# Designing a nanobody against a DUF1795 domain-containing protein

The target is the DUF1795 domain-containing protein from Saccharophagus degradans.

Target sequence: MLRLLGLCIFIAFSPLCWGEPIALADGLMLDAEVAQKHKLTIKMEKVDTFGGLETLVGRVNGRLAYFVSAVPIDQPARKSVLWQRLSAELKRNSDQKRYTLLREGTVASEHAFDVEYKVVDYTQAGTRKIQIYYLLDASKSSYWVTATTVVVPELHATLARTNLLVSLLRPASP

Starting nanobody, numbered sequentially along the chain: DVQLQESGGGLVQAGGSLRLSCAASGSIDDILVMGWWRQAPGKEREFVARILNTGSIKLADSVKGRFTISIDSAENTLALQMNRLKPEDTAVYYCFAYFGLDYWGQGTQVTVSS

The predicted pose of the binder on its target:
Amino acid sequence: MLRLLGLCIFIAFSPLCWGEPIALADGLMLDAEVAQKHKLTIKMEKVDTFGGLETLVGRVNGRLAYFVSAVPIDQPARKSVLWQRLSAELKRNSDQKRYTLLREGTVASEHAFDVEYKVVDYTQAGTRKIQIYYLLDASKSSYWVTATTVVVPELHATLARTNLLVSLLRPASP
Amino acid sequence: DVQLQESGGGLVQAGGSLRLSCAASGSIDDILVMGWWRQAPGKEREFVARILNTGSIKLADSVKGRFTISIDSAENTLALQMNRLKPEDTAVYYCFAYFGLDYWGQGTQVTVSS
């Protein structure tokens, strides 16, 4: 309740008026204020993708653009092993046993992660999917992060946004 | 080539127990997420439980204290122990798994009579 104009201004700038950090996975956080500063419009929502993981939904101009979810890895990722496993799964379980690697690279993290990614185009059960797979690796924690684009013709712009989002992910504590 | 097959569904009276099993046609040791969803007639599919490759478990609030999820590596199966069943637990239960791609079973019916 407003009591004085100055008090209302202080309450409006207090942490109570700001969102809590977003937890994508156990130990993996995104500061909502930092995401907003970088003009990312994101919110945790319930979606049926990623096997029921909590999912961060990204919007562009009010429209659904991408989904992001994360899974912790129980030991530091052996990067080549996980990438080889992904390739095997895509080859065996995609329609026509085919997939296309559209792009791969790294992301400069604002925090302590080494980040590699691959962008993969495949069809599963009649549905075309463009998935962006990230391996986030740090000394004590590793994560498999997946982004799914909703707007295929804008893949380049979506990849730039999801790479930015992933660059901002941080460990919950040292 | 991961294929999932549920079993153990059936009819049970309220207060009873059932154990669902999900057999996988491939190694589950490296799968990142395994779990259970359910769908009641006329409702959207809802999350029940999942277990991560780290051993971390999450249960829906509606089943906490009553359901237990586990992996039997020797049998290459995922299990859902359901105790103190209620009529509102009536649904088709789907096994799912995730590593890069989503894998779903065909579902098994659980019916809890009053």

All structures and binding effects here are computed, not measured, so they may be mistaken.

1. The first mutant combines L32D in CDR1 with L101V and D102E in CDR3. In the starting nanobody, Leu32 rests against target Trp144, Leu101 sits among target Glu89, Leu90, Asn93, Tyr122 and Gln124, and the backbone of Asp102 hydrogen-bonds to that glutamine. The result is a large predicted loss, so the starting design remains the current lead. The mutant cannot be placed reliably on the target. Putting a charge beside the tryptophan and shortening a well-surrounded leucine are both plausible causes.

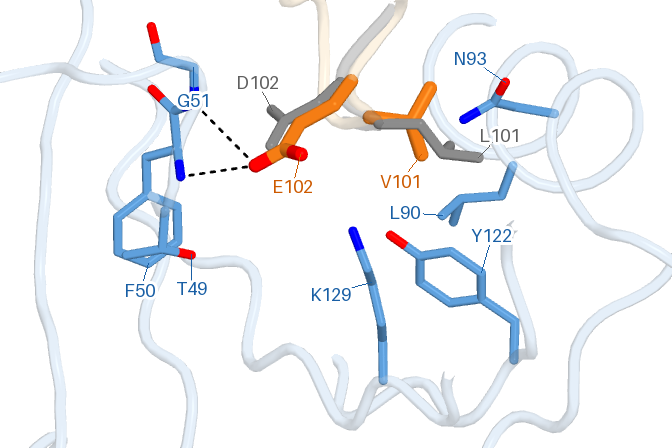
L101V and D102E near target Thr49, Phe50, Leu90, Asn93 and Tyr122, with old side chains gray, new ones orange and target residues blue. These views use one predicted model apiece and draw its polar contacts as dashes; a bond that most other predictions lack is treated as absent in the text.

2. Y98W enlarges a CDR3 tyrosine that lies against target Phe50 and Trp144 and hydrogen-bonds to Trp144 and Thr146. It is predicted to impair binding and is dropped. The tryptophan touches target Phe50 and Val71 but makes neither hydrogen bond. Losing those bonds and the Trp144 contact probably outweighs the new polar links from binder Asp1 and Asn53 to target Lys97 and Asp74, respectively.

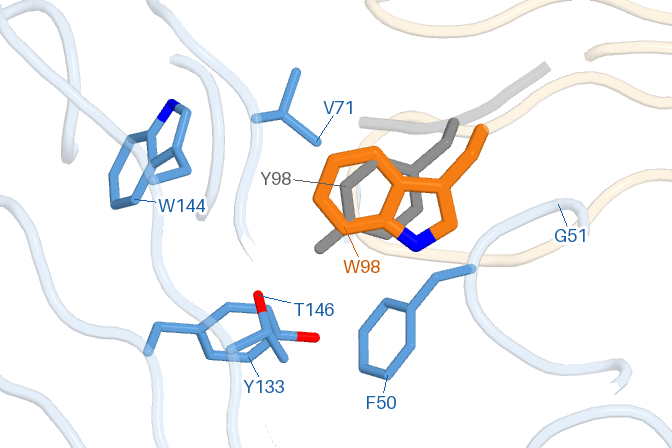
Y98W among target Phe50, Val71, Trp144 and Thr146.

3. T54G removes a CDR2 side chain that contacts target Pro72 and Asp74. Predicted binding is about the same, and the current lead stands. Glycine only grazes Asp74, which suggests that the threonine's contacts contribute little.

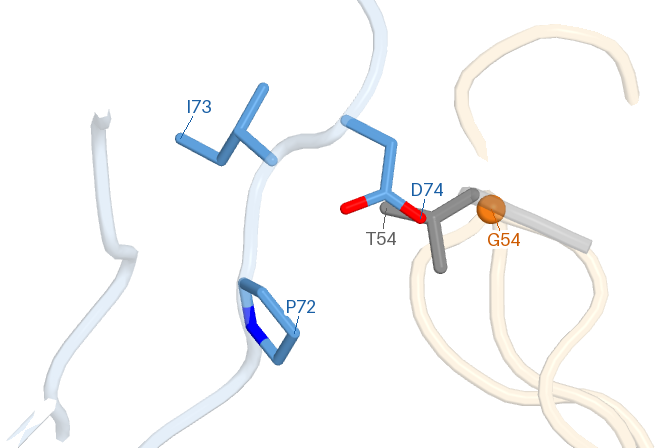
T54G beside target Pro72, Ile73 and Asp74.

4. Next come L32M, F99H and L101W together. Along with the two leucines from the first mutant, this changes CDR3's Phe99, which nestles against target Leu82, Arg85, Leu86, Glu89 and Trp144. By the model, this mutant is far less likely to bind, and it is discarded. No dependable bound structure emerges. Tryptophan may be too bulky for Leu101's niche, but its effect cannot be separated from the other swaps.

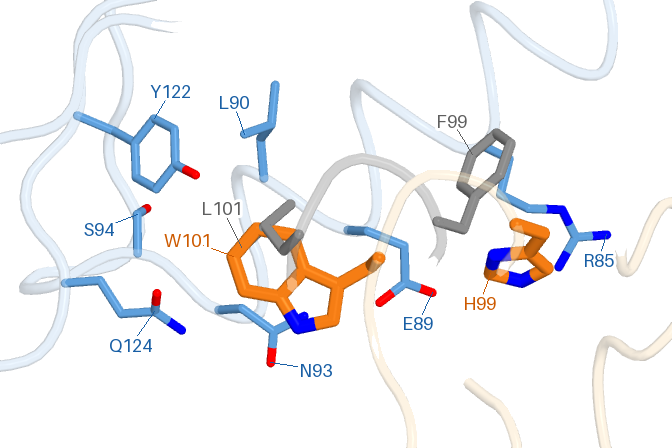
L101W and F99H with target Arg85, Glu89, Leu90, Asn93, Tyr122 and Gln124.

5. Y98N puts a small amide in place of the binder ring that meets target Phe50, Trp144 and Thr146. The swap is expected to reduce affinity, so tyrosine stays. Asparagine finds no stable partner, probably because it is too short, and a new contact between binder Phe96 and target Phe50 does not make up the difference.

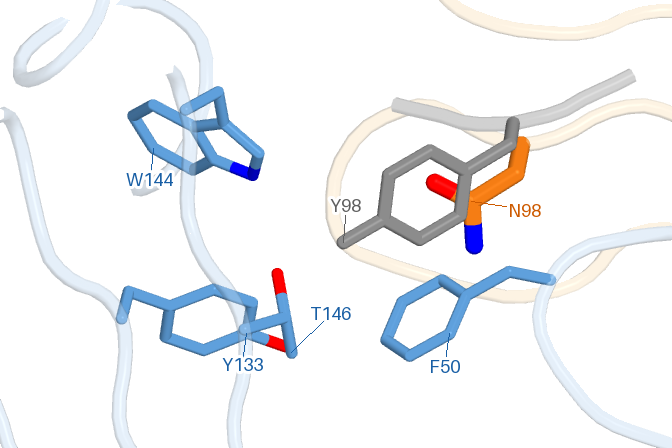
Y98N with target Phe50, Tyr133, Trp144 and Thr146.

6. L32V shortens the CDR1 residue that leans on target Trp144. This gives a predicted loss and is not kept. Valine touches target Val71 instead, while binder Leu101 loses contact with target Gln124. Position 32 seems to need enough length to reach the tryptophan.

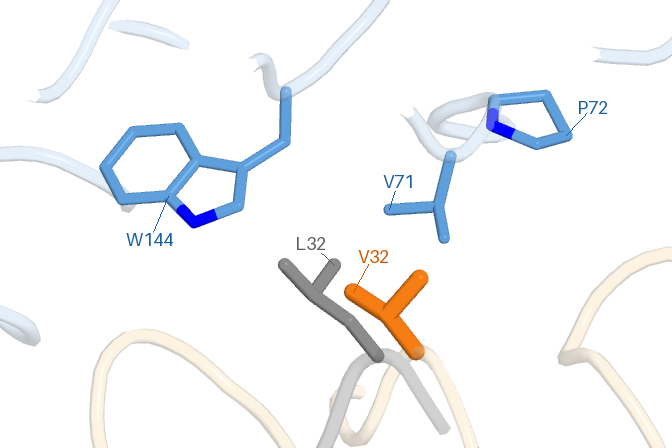
L32V near target Val71, Pro72 and Trp144.

7. F96K replaces a CDR3 ring lying over target Gly51 with a charged chain. Modelled binding hardly changes, and the current lead is retained. Lysine makes no lasting target contact, but the binder's framework Trp37 now touches Gly51, perhaps covering for the missing ring.

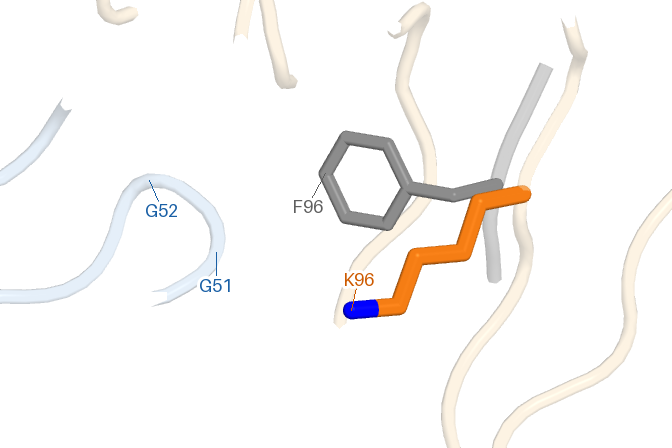
F96K next to target Gly51 and Gly52.

8. S27P alters a CDR1 serine that only brushes target Arg85. The prediction is essentially unchanged, and the swap is left behind. Proline has no steady contact with the target, so there was probably little at stake at this peripheral position.

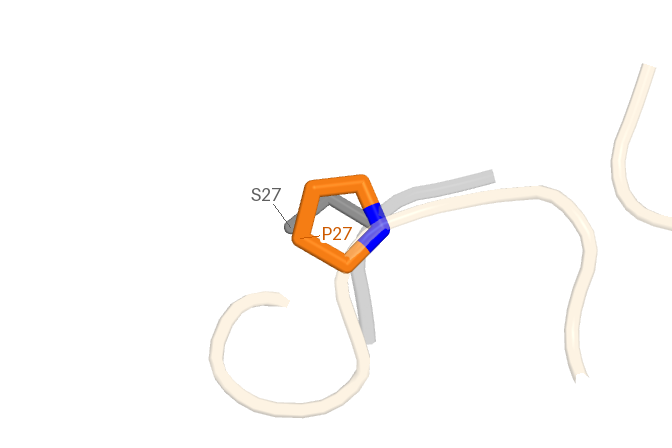
S27P, with no target residue near enough to draw.

9. This mutant carries L52M in CDR2 with G100S and L101Y in CDR3. Leu52 touches target Pro72, the Gly100 backbone hydrogen-bonds to target Tyr133, and Leu101 fills its niche between the target's helix and strand. The trio is predicted to impair binding and is set aside. Met52 keeps the proline contact, while Ser100 keeps the backbone bond and adds a hydrogen bond to target Glu89. Tyr101 bonds to the backbone of target Asn93 but no longer touches Leu90, and binder Asp102 loses its bond to target Gln124. A poorer fit around position 101 may cost more than the new bonds return.

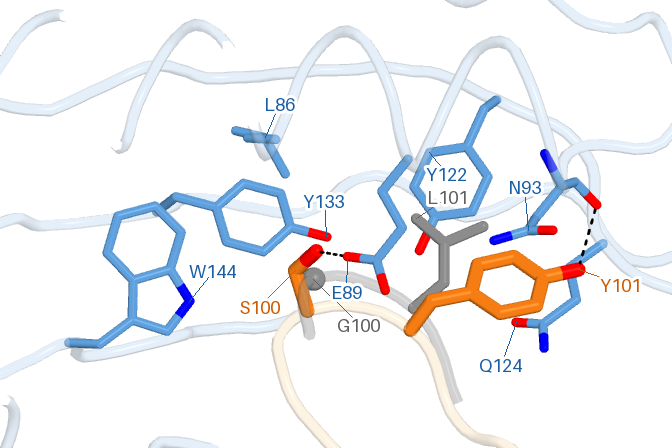
L101Y and G100S among target Glu89, Asn93, Tyr122, Gln124 and Tyr133.

10. S27W, T54R and L101H change one residue in each CDR: the serine near target Arg85, the threonine on target Pro72 and Asp74, and the leucine reaching target Leu90. The model finds this mutant less likely to bind, so none is adopted. Trp27 lies against Arg85 and Arg54 bonds to the backbone of target Ile73, but His101 retains only target Asn93 and Gln124. Binder Asp102 again loses its backbone bond. The loss of hydrophobic contact with target Leu90 and Tyr122 is a likely contributor.

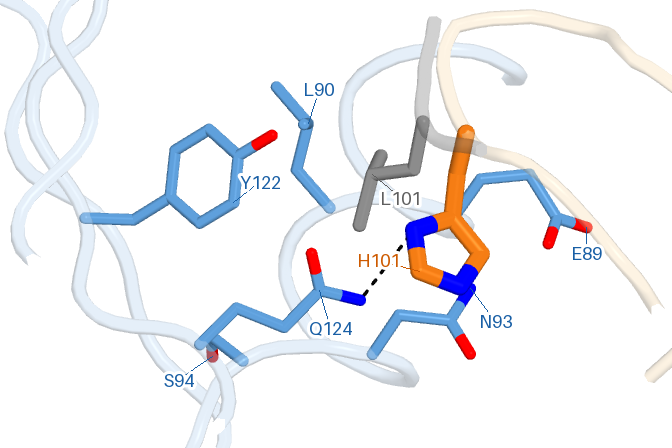
L101H with target Glu89, Leu90, Asn93, Tyr122 and Gln124.

11. L32M, F96L and F99N replace the binder residues touching, respectively, target Trp144, Gly51, and the patch around Arg85, Leu86 and Glu89. The combination brings a predicted gain and becomes the current lead. Met32 spans target Val71 and Trp144, Leu96 still covers Gly51, and Asn99 gives up most of the ring's contacts but hydrogen-bonds to Glu89. Binder Asp30 loses its salt bridge to target Arg85, while binder Asp29 gains one to target Arg92, although it also nears the like-charged Glu89. Methionine's reach and the new hydrogen bond may both help, but no swap can be credited alone.

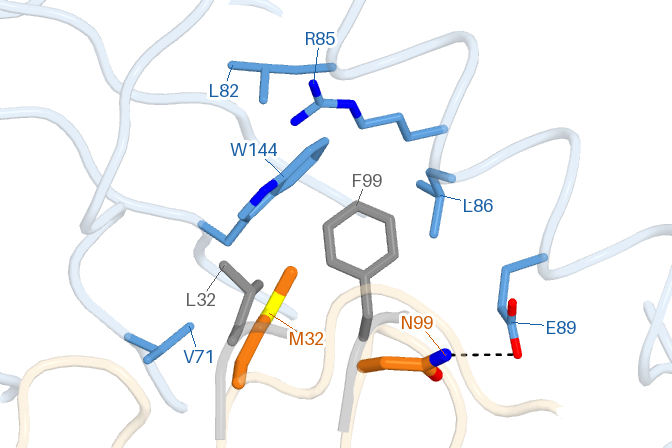
F99N and L32M with target Val71, Arg85, Leu86, Glu89 and Trp144.

12. D30E, T54R and L101A are made on this new background. Asp30 in CDR1 skims target Arg85, Thr54 touches target Asp74, and Leu101 has its original neighbours. Affinity is expected to fall sharply, and the current lead holds. Arg54 keeps the Asp74 contact, but Ala101 reaches only target Asn93, and Glu30 sits close to target Glu89. An emptied niche and charge repulsion could both be responsible.

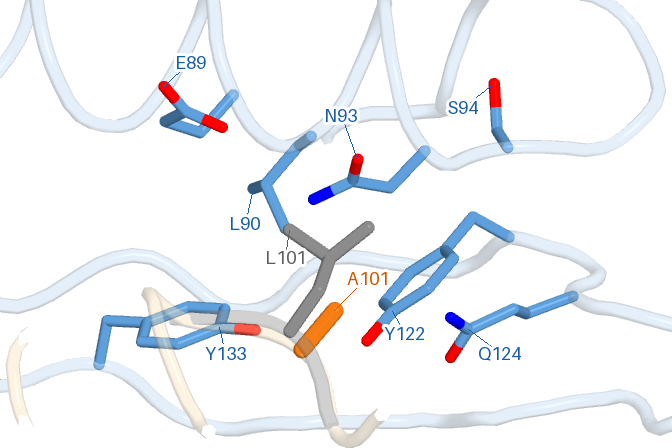
L101A amid target Glu89, Leu90, Asn93, Tyr122 and Gln124.

13. T54G returns, now with the binder's threonine touching only target Asp74. There is no appreciable predicted change, so threonine is kept. Glycine again barely reaches the aspartate, supporting the idea that this side chain matters little.

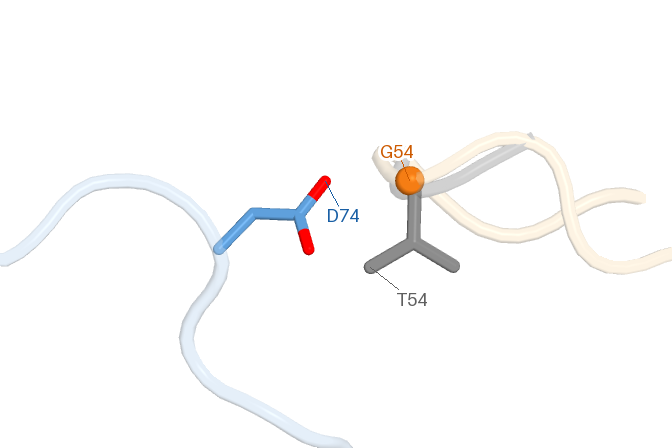
T54G beside target Asp74.

14. D102Y changes a CDR3 aspartate that, in the current lead, hydrogen-bonds to target Thr49 and the backbone of Phe50 and Gly51, with its own backbone bonded to target Gln124. The mutant is about as likely to bind, by the model, and is not carried forward. Tyrosine keeps the Gln124 bond and rests against Phe50, while framework contacts rearrange and binder Asp30 regains its salt bridge. The gains and losses may roughly cancel.

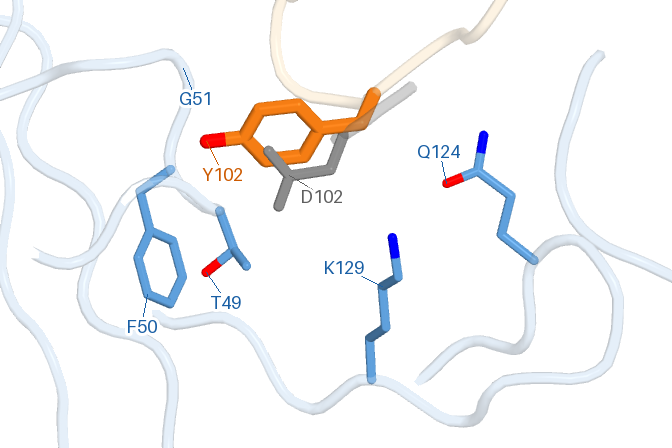
D102Y near target Thr49, Phe50, Gly51 and Gln124.

15. Y98W is tried on the current lead, where Tyr98 touches target Phe50 and hydrogen-bonds to Thr146. This time it is predicted to improve binding, and it is kept. Tryptophan lies against both target residues. Unlike in mutant 2, the tyrosine here has no Trp144 interaction to lose, so the larger ring may come at a lower price, though the contacts do not fully explain the reversal.

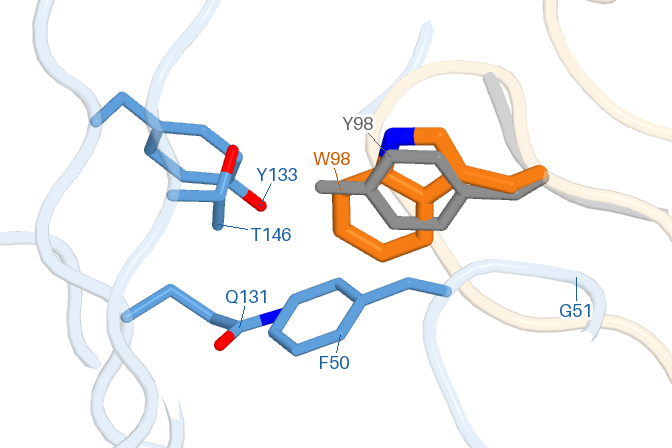
Y98W with target Phe50, Gln131, Tyr133 and Thr146.

16. G100F adds a ring to the CDR3 glycine whose backbone bonds to target Tyr133. The swap is expected to enhance affinity and joins the current lead. Phe100 preserves that bond and contacts target Arg85, Leu86, Glu89, Tyr133 and Trp144. This is much of the surface binder Phe99 once covered, so the gain probably comes from refilling that patch from the neighbouring position.

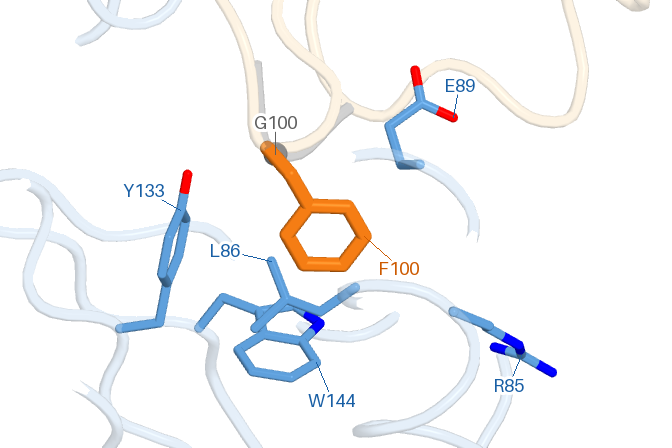
G100F among target Arg85, Leu86, Glu89, Tyr133 and Trp144.

The best design overall carries L32M, F96L, Y98W, F99N and G100F. It shows a large predicted gain over the start, and its interface is modelled with confidence.

Final sequence: DVQLQESGGGLVQAGGSLRLSCAASGSIDDIMVMGWWRQAPGKEREFVARILNTGSIKLADSVKGRFTISIDSAENTLALQMNRLKPEDTAVYYCLAWNFLDYWGQGTQVTVSS

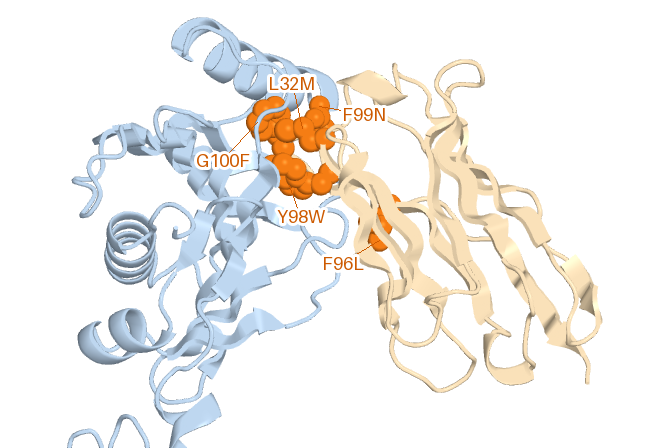
The whole final complex, with the target pale blue, the binder pale orange and side chains that differ from the start as orange spheres.

For this target, the predictions favor an interface built around a largely hydrophobic CDR3. Keep Leu101 against target Leu90 and Tyr122: every mutant replacing it is predicted to bind less well, although each also carries other swaps. Cover target Leu86 and Trp144 with an aromatic ring, best supplied here by Phe100, with Asn99 beside it bonding to target Glu89. Position 98 also favors an aromatic, facing target Phe50: tyrosine in the starting background and tryptophan once Met32, Leu96 and Asn99 are present. In CDR1, position 32 seems to suit a hydrophobic chain long enough to reach target Trp144.

The single swaps at binder positions 27, 54, 96 and 102 make little predicted difference. The model argues against shortening residue 32 or 98 and, less certainly, against placing acidic side chains beside target Trp144 or Glu89, or trading Leu101's fit for extra hydrogen bonds.